The target is a bacterial 4-methyl-5(B-hydroxyethyl)-thiazole monophosphate biosynthesis protein.

Target sequence: MNTVYTFLADGFEEVEALAVVDCLVRAGLNTKTVSVNGSNTVTGAHNIKVVADIEFSEGDFSDANVLFFPGGMPGTLNLEAHSGLMNLLDKHYNAGKEIAAICAAPSILAHKGYLKDKKATCYPGFDKDLVEGGATHTGSLVEECGNIVTAKGPGAALELGYTLVARHVSPERAAEMKAQMIFEY

Starting minibinder sequence: DFAEYLRRFFEMFLRMLGYEFGDDAEEAERAFRRFLEERRDITDKREFFREFRRWYRELLRRLRQ

This is the structural model for those sequences.
């Protein structure tokens, strides 16, 4: 059984992280939230506190199928500043495994050169980082390009969740979930 | 180091300003520069985040009038 890991730093975007995790749980996927601040309690950018399933130093990550990077200010910066997480990300990328990032977080991938010659999206303003990293910035709500999935911002969080469900369970389950969650836009 | 962290923090804030604040972007930038100056003695990421959270919440309340 393979695990989807969601990384939470102080200043994470609460909607992006929690909406995606909610979808993953509803789908029956093995999923864990991981704090990177040295404690299990993480404070979001809008002052919502969550208790992560584990703290980064407690994680084995050998079963990682997907690494998911929520955005947020300063959450994105704090994720990128965590050397252990960045080493894990490098190993995961080099193994050809799936990475999802939303809002400002796709800029982390751009800075590492992972988006070179790939289609990607991000929060407006961070498109400069994507283009400088060699990406084709599409501005789409969600963008799938090989093993990398990017999404635009908080309003895209549920659609990103449905996209991950489609990829890791089935398109049929994603459509069913979308209806069950009353996503009628 | 913390000085590099702050430089990146400021760059990230500037990246989001135009879209996040729209017509209020220039005021938000001026307010953030003042916030940094008033707290120039902070050299700890956790303390900086606590001060930023308080300040940002107040900024949003002020700009929503």
């Amino acid at each position: 059984m393979n695990t989807v890991y969601t990384f939470l730093a102080d200043g994470f975007e609460e909607v992006e992280a929690l909406a995606v995790v909610d979808c993953l749980v509803r789908a029956g996927l093995n999923t864990k939230t991981v704090s990177v601040n040295g404690s299990n309690t993480v404070t979001g950018a809008h002052n919502i506190k969550v208790v992560a399933d584990i703290e980064f130093s407690e994680g084995d990550f050998s079963d990682a199928n997907v690494l998911f990077f929520p955005g947020g200010m300063p959450g994105t910066l704090n994720l990128e500043a965590h050397s252990g997480l960045m080493n894990l990300l490098d190993k995961h990328y080099n193994a050809g495994k799936e990475i999802a990032a939303i809002c400002a977080a796709p800029s982390i991938l751009a800075h590492k050169g992972y988006l070179k010659d790939k289609k990607a999206t991000c929060y407006p303003g961070f498109d400069k980082d994507l283009v400088e990293g060699g990406a084709t910035h599409t501005g789409s709500l969600v963008e799938e390009c090989g093993n990398i999935v990017t999404a635009k911002g908080p309003g895209a969080a549920l659609e990103l969740g449905y996209t991950l469900v489609a990829r890791h369970v089935s398109p049929e389950r994603a459509a069913e979930m979308k209806a069950q969650m009353i996503f009628e836009y | 180091d913390f000085a590099e962290y702050l430089r990146r923090f400021f760059e990230m804030f500037l990246r989001m300003l135009g879209y996040e604040f729209g017509d209020d972007a220039e005021e938000a930038e001026r307010a953030f520069r003042r916030f940094l100056e008033e707290r120039r003695d902070i050299t700890d990421k956790r303390e900086f985040f606590r001060e930023f959270r308080r300040w940002y919440r107040e900024l949003l309340r002020r700009l929503r009038q």

The structures and binding changes here are computed rather than measured, and reflect how a structure prediction model rates each variant's interface.

## Methionine at position 49

What happens when Phe49, in the binder's third helix, is mutated to Met? The modelled interaction gets weaker. The phenylalanine ring lies against the target's Asp10, Gly11, Thr43 and Pro74, while methionine reaches only Asp10 and Pro74. Elsewhere, the binder's Arg15 loses touch with the target's Gly125. A slim, flexible chain probably leaves bare some surface that the broad ring covers. The starting design remains the parent sequence, the best design so far and the basis for the next variant.

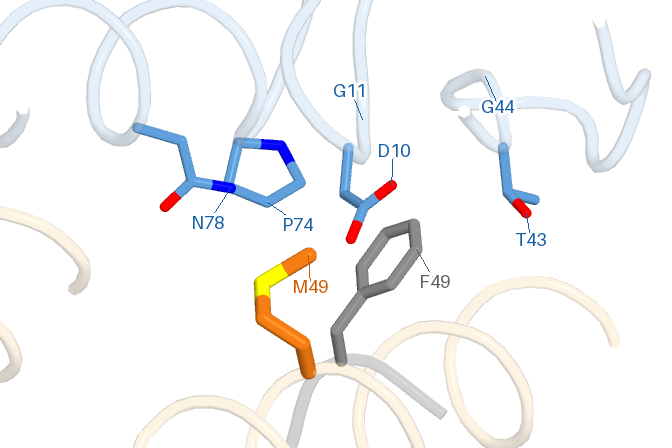
Phe49 to Met near the target's Asp10, Gly11, Thr43 and Pro74, with the old side chain in gray, the new one in orange and target residues in blue. Throughout, dashed lines are the polar contacts of just the one model drawn; the text follows the consensus of the predictions, so the two can differ.

## Histidine at position 15

How does the binder respond to Arg15 to His, in its first helix? This variant comes out behind in the prediction. Both side chains touch the target's Gly125 and Phe126, but arginine's salt bridge to the target's Asp129 becomes a hydrogen bond. Histidine is shorter and mostly uncharged at neutral pH, so it is likely a poorer partner for the carboxylate. Arg15 stays.

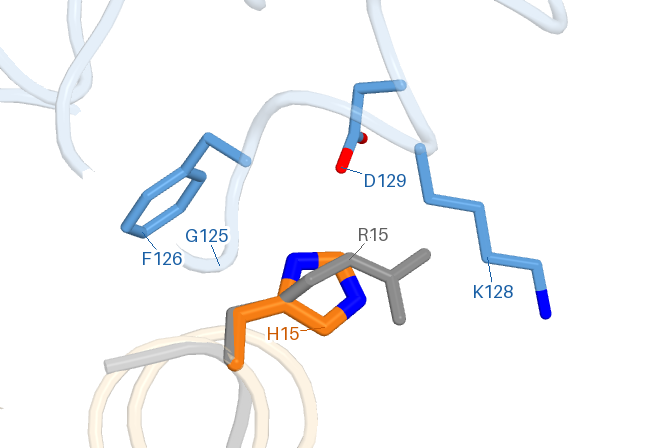
Arg15 to His beside the target's Gly125, Phe126 and Asp129.

## Leucine at position 53

What does Arg53 to Leu do in the binder's third helix? It is predicted to stabilize the complex. Arginine rests against the target's Thr43 and hydrogen bonds to Asn47. Leucine gives up both and meets the target's Ala45 instead. A compact nonpolar side chain suits alanine's methyl group, and that contact may be worth more than a hydrogen bond for which water competes. Leu53 becomes part of the parent sequence.

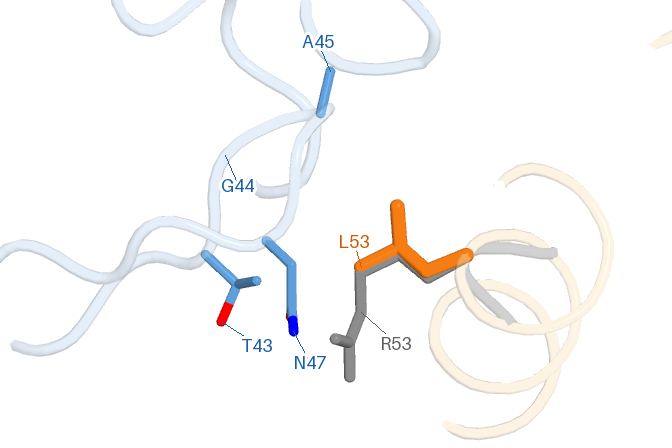
Arg53 to Leu with the target's Thr43, Ala45 and Asn47.

## Positions 5 and 13

What if the binder's first helix takes both Tyr5 to Leu and Phe13 to Asp? The pair is predicted to be severely damaging, and the model can no longer place the binder with confidence. In the parent sequence, Tyr5 lies against the target's Leu77 and Asn78 and hydrogen bonds to the latter, while Phe13 touches the target's Met73.

Leucine cannot make that side-chain hydrogen bond, and aspartate would bring a charge next to a greasy methionine. Either could contribute, but their effects cannot be separated, and neither mutation is kept.

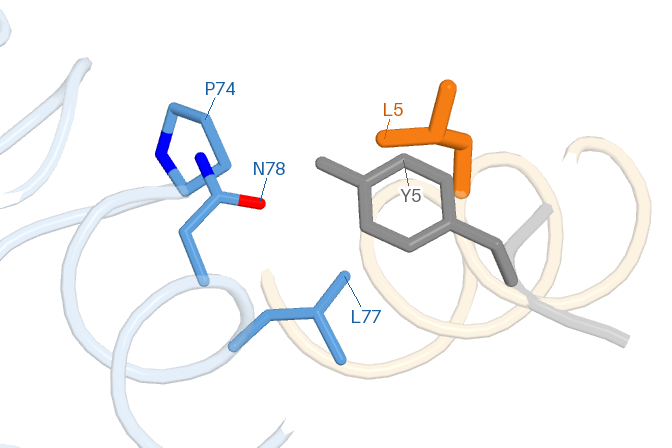
Tyr5 to Leu, laid onto the parent's pose, near the target's Pro74, Leu77 and Asn78.

## Asparagine at position 20

How does Glu20 to Asn fare in the binder's first helix? It is predicted to destabilize the complex. Glutamate hydrogen bonds to the target's Tyr123, whereas the shorter, neutral asparagine only grazes it. The binder's Met16 gains contact with the target's Tyr123 and Phe126, and its Phe52 loses the target's Pro74. The hydrogen bond seems to depend on glutamate's reach or charge, and Glu20 is retained.

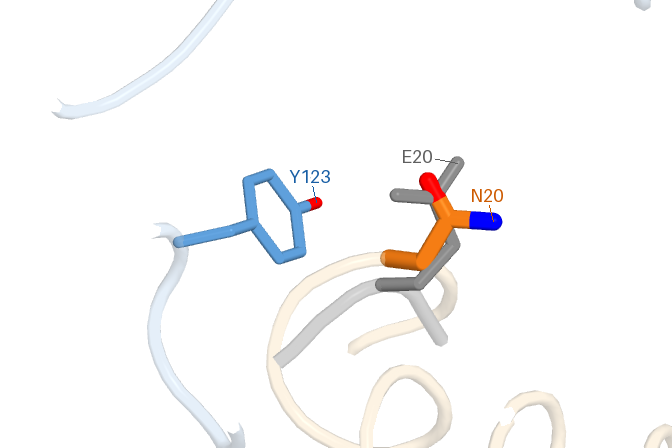
Glu20 to Asn next to the target's Tyr123.

## Lysine at position 8

Does Arg8 to Lys, in the binder's first helix, make a difference? The modelled interaction is essentially unchanged. Lysine keeps arginine's contact with the target's Leu77 but drops its salt bridge to Glu80, which suggests that this ion pair adds little. The parent sequence keeps Arg8.

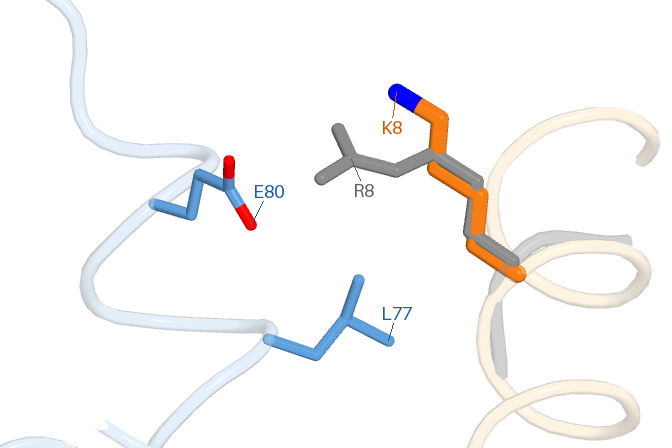
Arg8 to Lys beside the target's Leu77 and Glu80.

## Tyrosines at positions 8 and 15

What follows from combining Arg8 to Tyr with Arg15 to Tyr in the binder? The modelled interaction gets much weaker. Tyr8 still touches the target's Leu77, and Tyr15 meets Gly125 and Phe126, but the salt bridges to Glu80 and Asp129 both disappear. The binder's Met12 also loses the target's Thr76, while its Met16 gains Tyr123.

The earlier single mutations make the lost Asp129 pairing the likelier suspect, though fitting two bulky rings may cost something too. The variant is discarded.

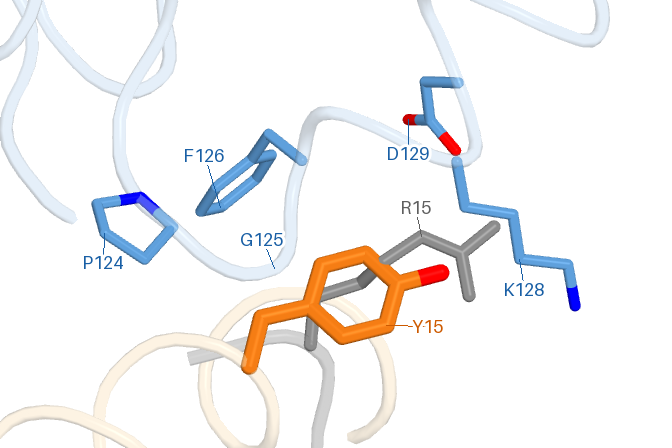
Arg15 to Tyr near the target's Gly125, Phe126 and Asp129.

## Tryptophan at position 12

What is the effect of Met12 to Trp, midway along the binder's first helix? This variant falls far behind in the prediction. Methionine nestles among the target's Met73, Thr76, Leu77 and Phe126. Tryptophan trades Leu77 for the target's Ala104, and the binder's Phe52 comes away from the target's Pro74. The contacts alone hardly explain so large a drop, but the rigid double ring may be too bulky for this mostly nonpolar site. Met12 stays.

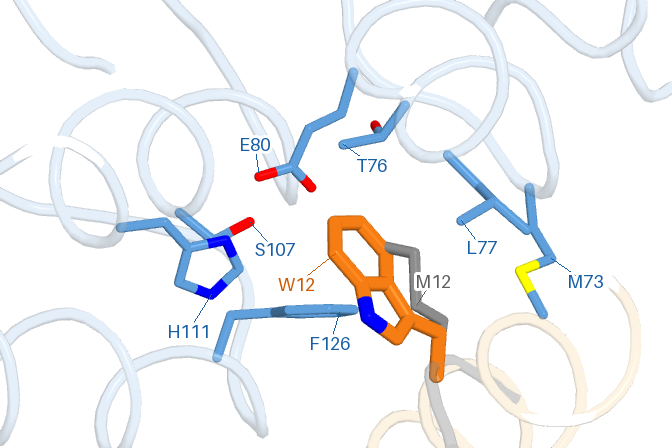
Met12 to Trp among the target's Met73, Thr76, Leu77 and Phe126.

## Positions 15 and 19

How do Arg15 to Lys and Tyr19 to Val behave together in the binder's first helix? They are predicted to be tolerated, with no clear gain or loss. Lysine preserves the salt bridge to the target's Asp129 and the contact with Phe126, and adds Gly125. Valine, like tyrosine, touches the target's Tyr123 and Pro124. The binder's Met16 picks up the target's Tyr123 and Phe126, while its Phe52 loses Pro74.

Keeping the positive charge may be what sets lysine apart from histidine and tyrosine at position 15, although the two mutations could be masking each other. The parent sequence is unchanged.

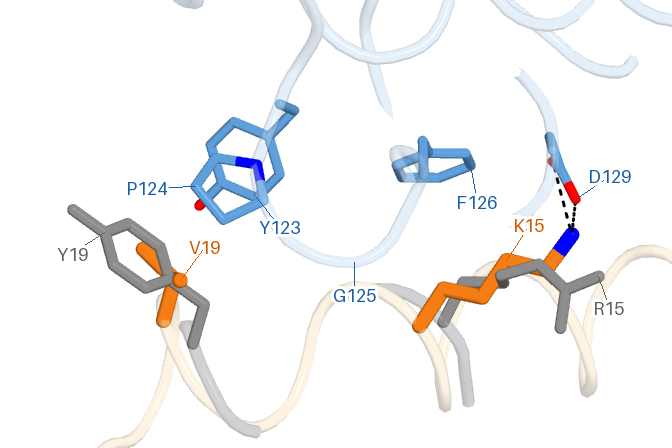
Arg15 to Lys and Tyr19 to Val with the target's Tyr123, Pro124, Phe126 and Asp129.

## Lysine at position 19

What about the binder's Tyr19 to Lys on its own? The prediction puts it behind the parent sequence. Lysine touches the target's Tyr123 but no longer Pro124. The binder's Met16 again gains Tyr123, and its Phe52 loses the target's Pro74. A charged, flexible chain is plausibly a poor match for the tyrosine and proline rings of this target loop, so Tyr19 remains.

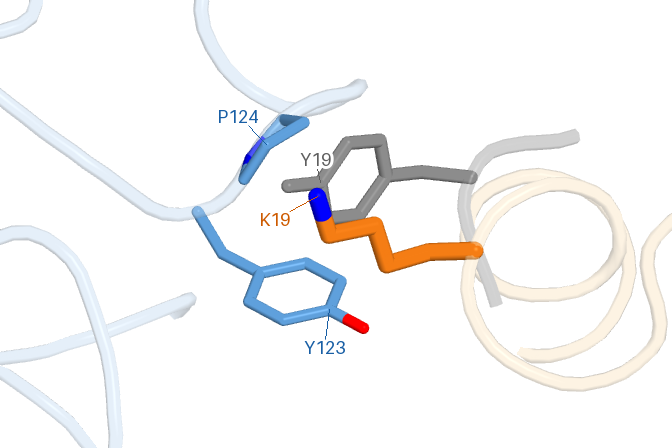
Tyr19 to Lys beside the target's Tyr123 and Pro124.

## Lysines at positions 8 and 15

What happens when the binder carries both Arg8 to Lys and Arg15 to Lys? The modelled interaction gets stronger. Lys8 touches the target's Leu77 without the Glu80 salt bridge, and Lys15 keeps arginine's contact with the target's Phe126 and its salt bridge to Asp129.

No new contact explains the gain. Lys8 alone made no clear difference, and neither did Lys15 alongside Val19, so the credit goes to the pair. Both lysines enter the parent sequence.

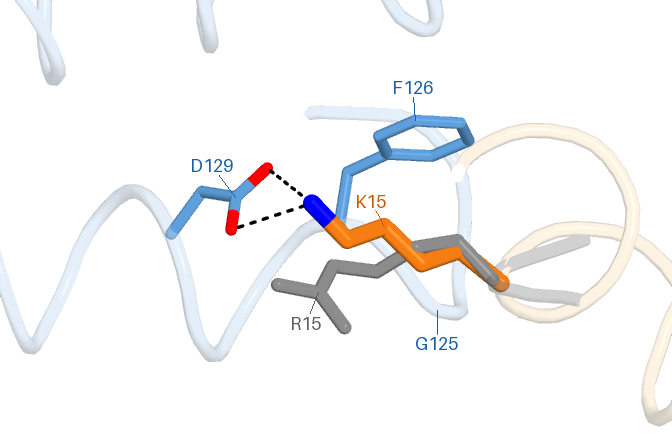
Arg15 to Lys near the target's Gly125, Phe126 and Asp129.

## Positions 8 and 19

Where does the binder land with Lys8 to Arg and Tyr19 to Ala? It comes out about level in the prediction. The restored arginine touches the target's Leu77, as lysine does, but does not recover the Glu80 salt bridge. Even alanine reaches the target's Tyr123 and Pro124, and the binder's Met16 gains the target's Phe126. A ring at position 19 thus seems dispensable, at least in this combination. Neither mutation is carried forward.

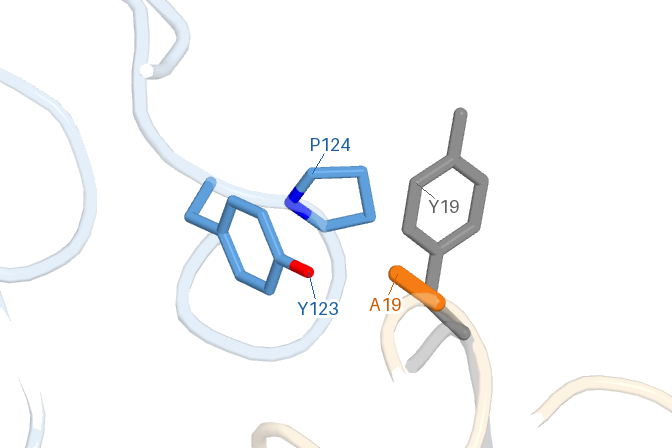
Tyr19 to Ala facing the target's Tyr123 and Pro124.

## Valine at position 12

How does the binder's Met12 to Val turn out? It is predicted to be damaging. Valine holds on to the target's Met73 and Phe126 but loses Thr76 and Leu77. It is probably too short to fill the site, and its branched shape is also less suited to a helix. Taken with the tryptophan result, this points to a preference for intermediate size, and Met12 is kept.

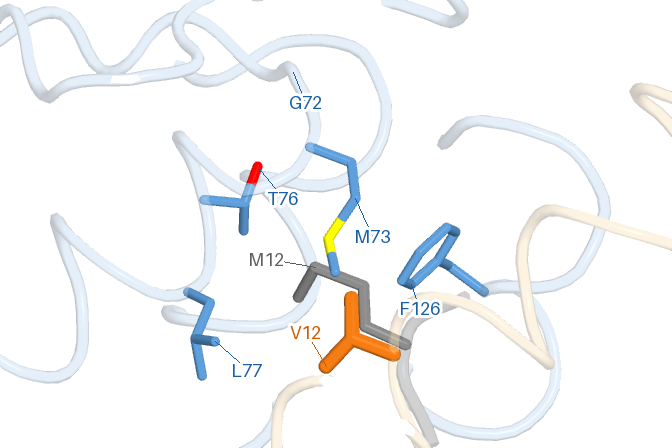
Met12 to Val among the target's Met73, Thr76, Leu77 and Phe126.

## Glutamine at position 45

What does Lys45 to Gln change in the binder's third helix? The predicted binding holds steady. Lysine only brushes the target's Ala81, while glutamine forms a hydrogen bond to the target's Asn78. At the edge of an interface, such a bond may simply replace one to water. The parent sequence keeps Lys45.

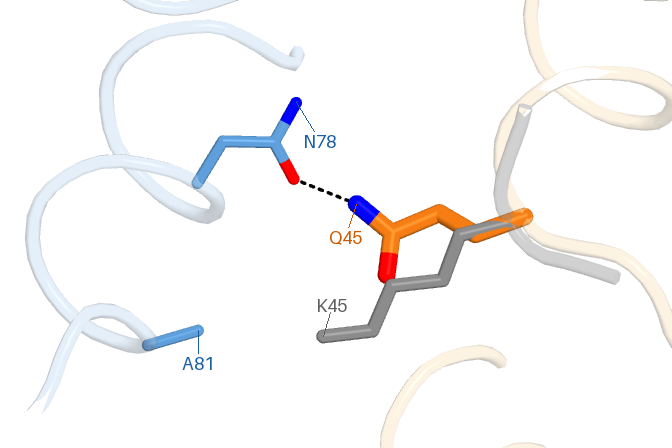
Lys45 to Gln near the target's Asn78 and Ala81.

## Isoleucine at position 19

How is the binder affected by Tyr19 to Ile? The modelled interaction weakens, and the mutation is dropped. Isoleucine still touches the target's Tyr123 and Pro124. The binder's Met16 gains the target's Phe126, and its Phe52 shifts from the target's Pro74 to Met73. These contacts do not clearly explain why isoleucine falls behind when valine and alanine were tolerated, though each of those came with a second mutation.

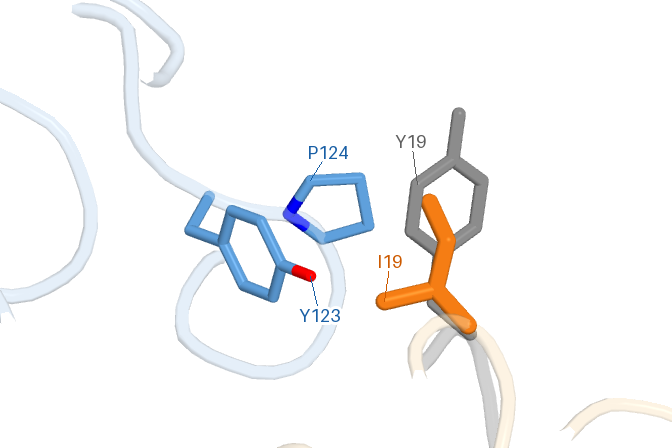
Tyr19 to Ile beside the target's Tyr123 and Pro124.

## Positions 9 and 19

What comes of pairing Phe9 to Met with Tyr19 to Arg in the binder's first helix? Together they are predicted to destabilize the complex. Met9 keeps phenylalanine's contacts with the target's Met73, Pro74 and Leu77, and Arg19 keeps tyrosine's with Tyr123 and Pro124. The binder's Lys15, Met16 and Phe52 even gain the target's Gly125, Phe126 and Met73, respectively.

The contacts therefore offer no explanation. A looser fit at position 9 or a charge at position 19 could be responsible, and the parent sequence takes neither change.

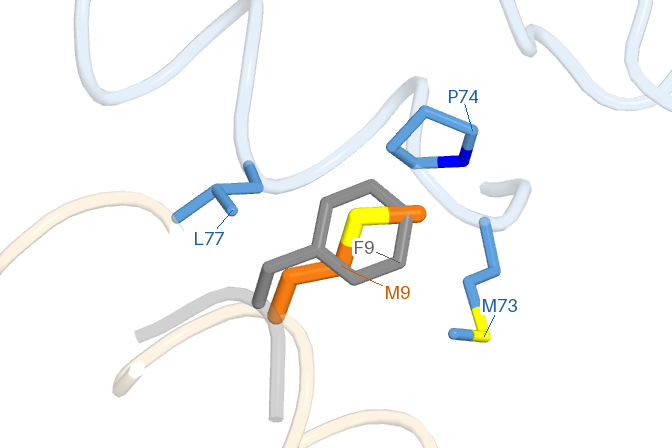
Phe9 to Met against the target's Met73, Pro74 and Leu77.

## Positions 12 and 49

What if the binder combines Met12 to Phe with Phe49 to Val? The pair is predicted to be tolerated, with no clear advantage. Phe12 keeps the target's Met73, Thr76 and Phe126, and swaps Leu77 for Ala104. Tryptophan made the same swap, which hints that its problem was bulk.

Val49 retains only the target's Pro74, but the binder's Leu53 now covers the target's Gly11 and Thr43, perhaps making up for the missing ring. The binder's Phe52 gains the target's Met73, while its Tyr5 and Lys8 lose their close packing with the target's Asn78 and Leu77, respectively. Gains and losses may cancel, and the parent sequence stands.

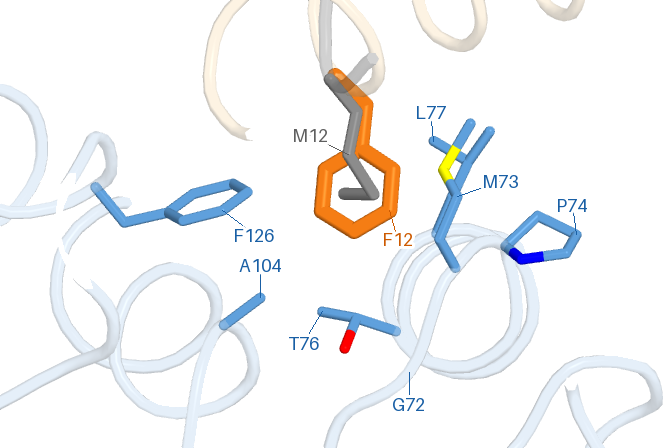
Met12 to Phe among the target's Met73, Thr76, Leu77, Ala104 and Phe126.

## The resulting design

The best design carries Arg8 to Lys, Arg15 to Lys and Arg53 to Leu. It comes out ahead of the starting sequence in the prediction, and its interface is modelled with confidence.

Final sequence: DFAEYLRKFFEMFLKMLGYEFGDDAEEAERAFRRFLEERRDITDKREFFREFLRWYRELLRRLRQ

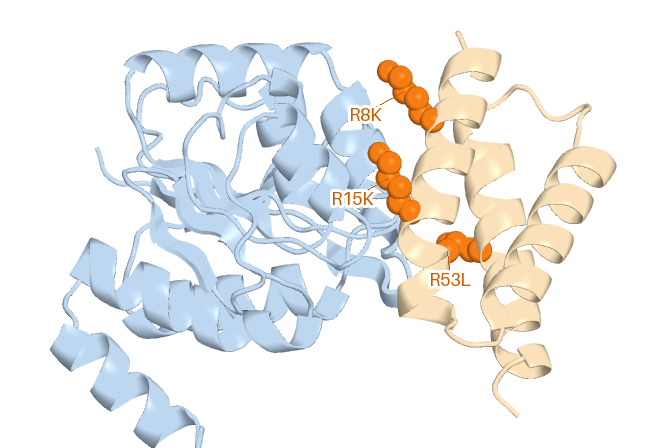
The final complex, with the target in pale blue, the binder in pale orange and the side chains that differ from the start as orange spheres.

## What this target wants

The predictions favor a nonpolar core over the target's Met73, Pro74, Leu77 and Phe126, supplied by the binder's Phe9, Met12, Phe13, Met16 and Phe52. Binder position 12 does best with a medium-sized hydrophobic side chain: methionine fits and phenylalanine is tolerated alongside Val49, but valine seems too small and tryptophan too large. On the third helix, the predictions favor Phe49 over methionine for covering the target's Gly11 and Thr43, and Leu53 against the target's Ala45.

Around that core, they favor a positive charge at binder position 15 for the target's Asp129, ideally lysine paired with Lys8, and glutamate at position 20 for the target's Tyr123. Tyrosine is the safest choice at binder position 19, where alanine and valine are tolerated in combinations but lysine and isoleucine fall behind. A salt bridge to the target's Glu80 appears optional, as does a hydrogen bond from binder position 45.

Besides tryptophan at position 12, the changes most worth avoiding are tyrosines at both 8 and 15, and Leu5 together with Asp13, each predicted to weaken binding sharply.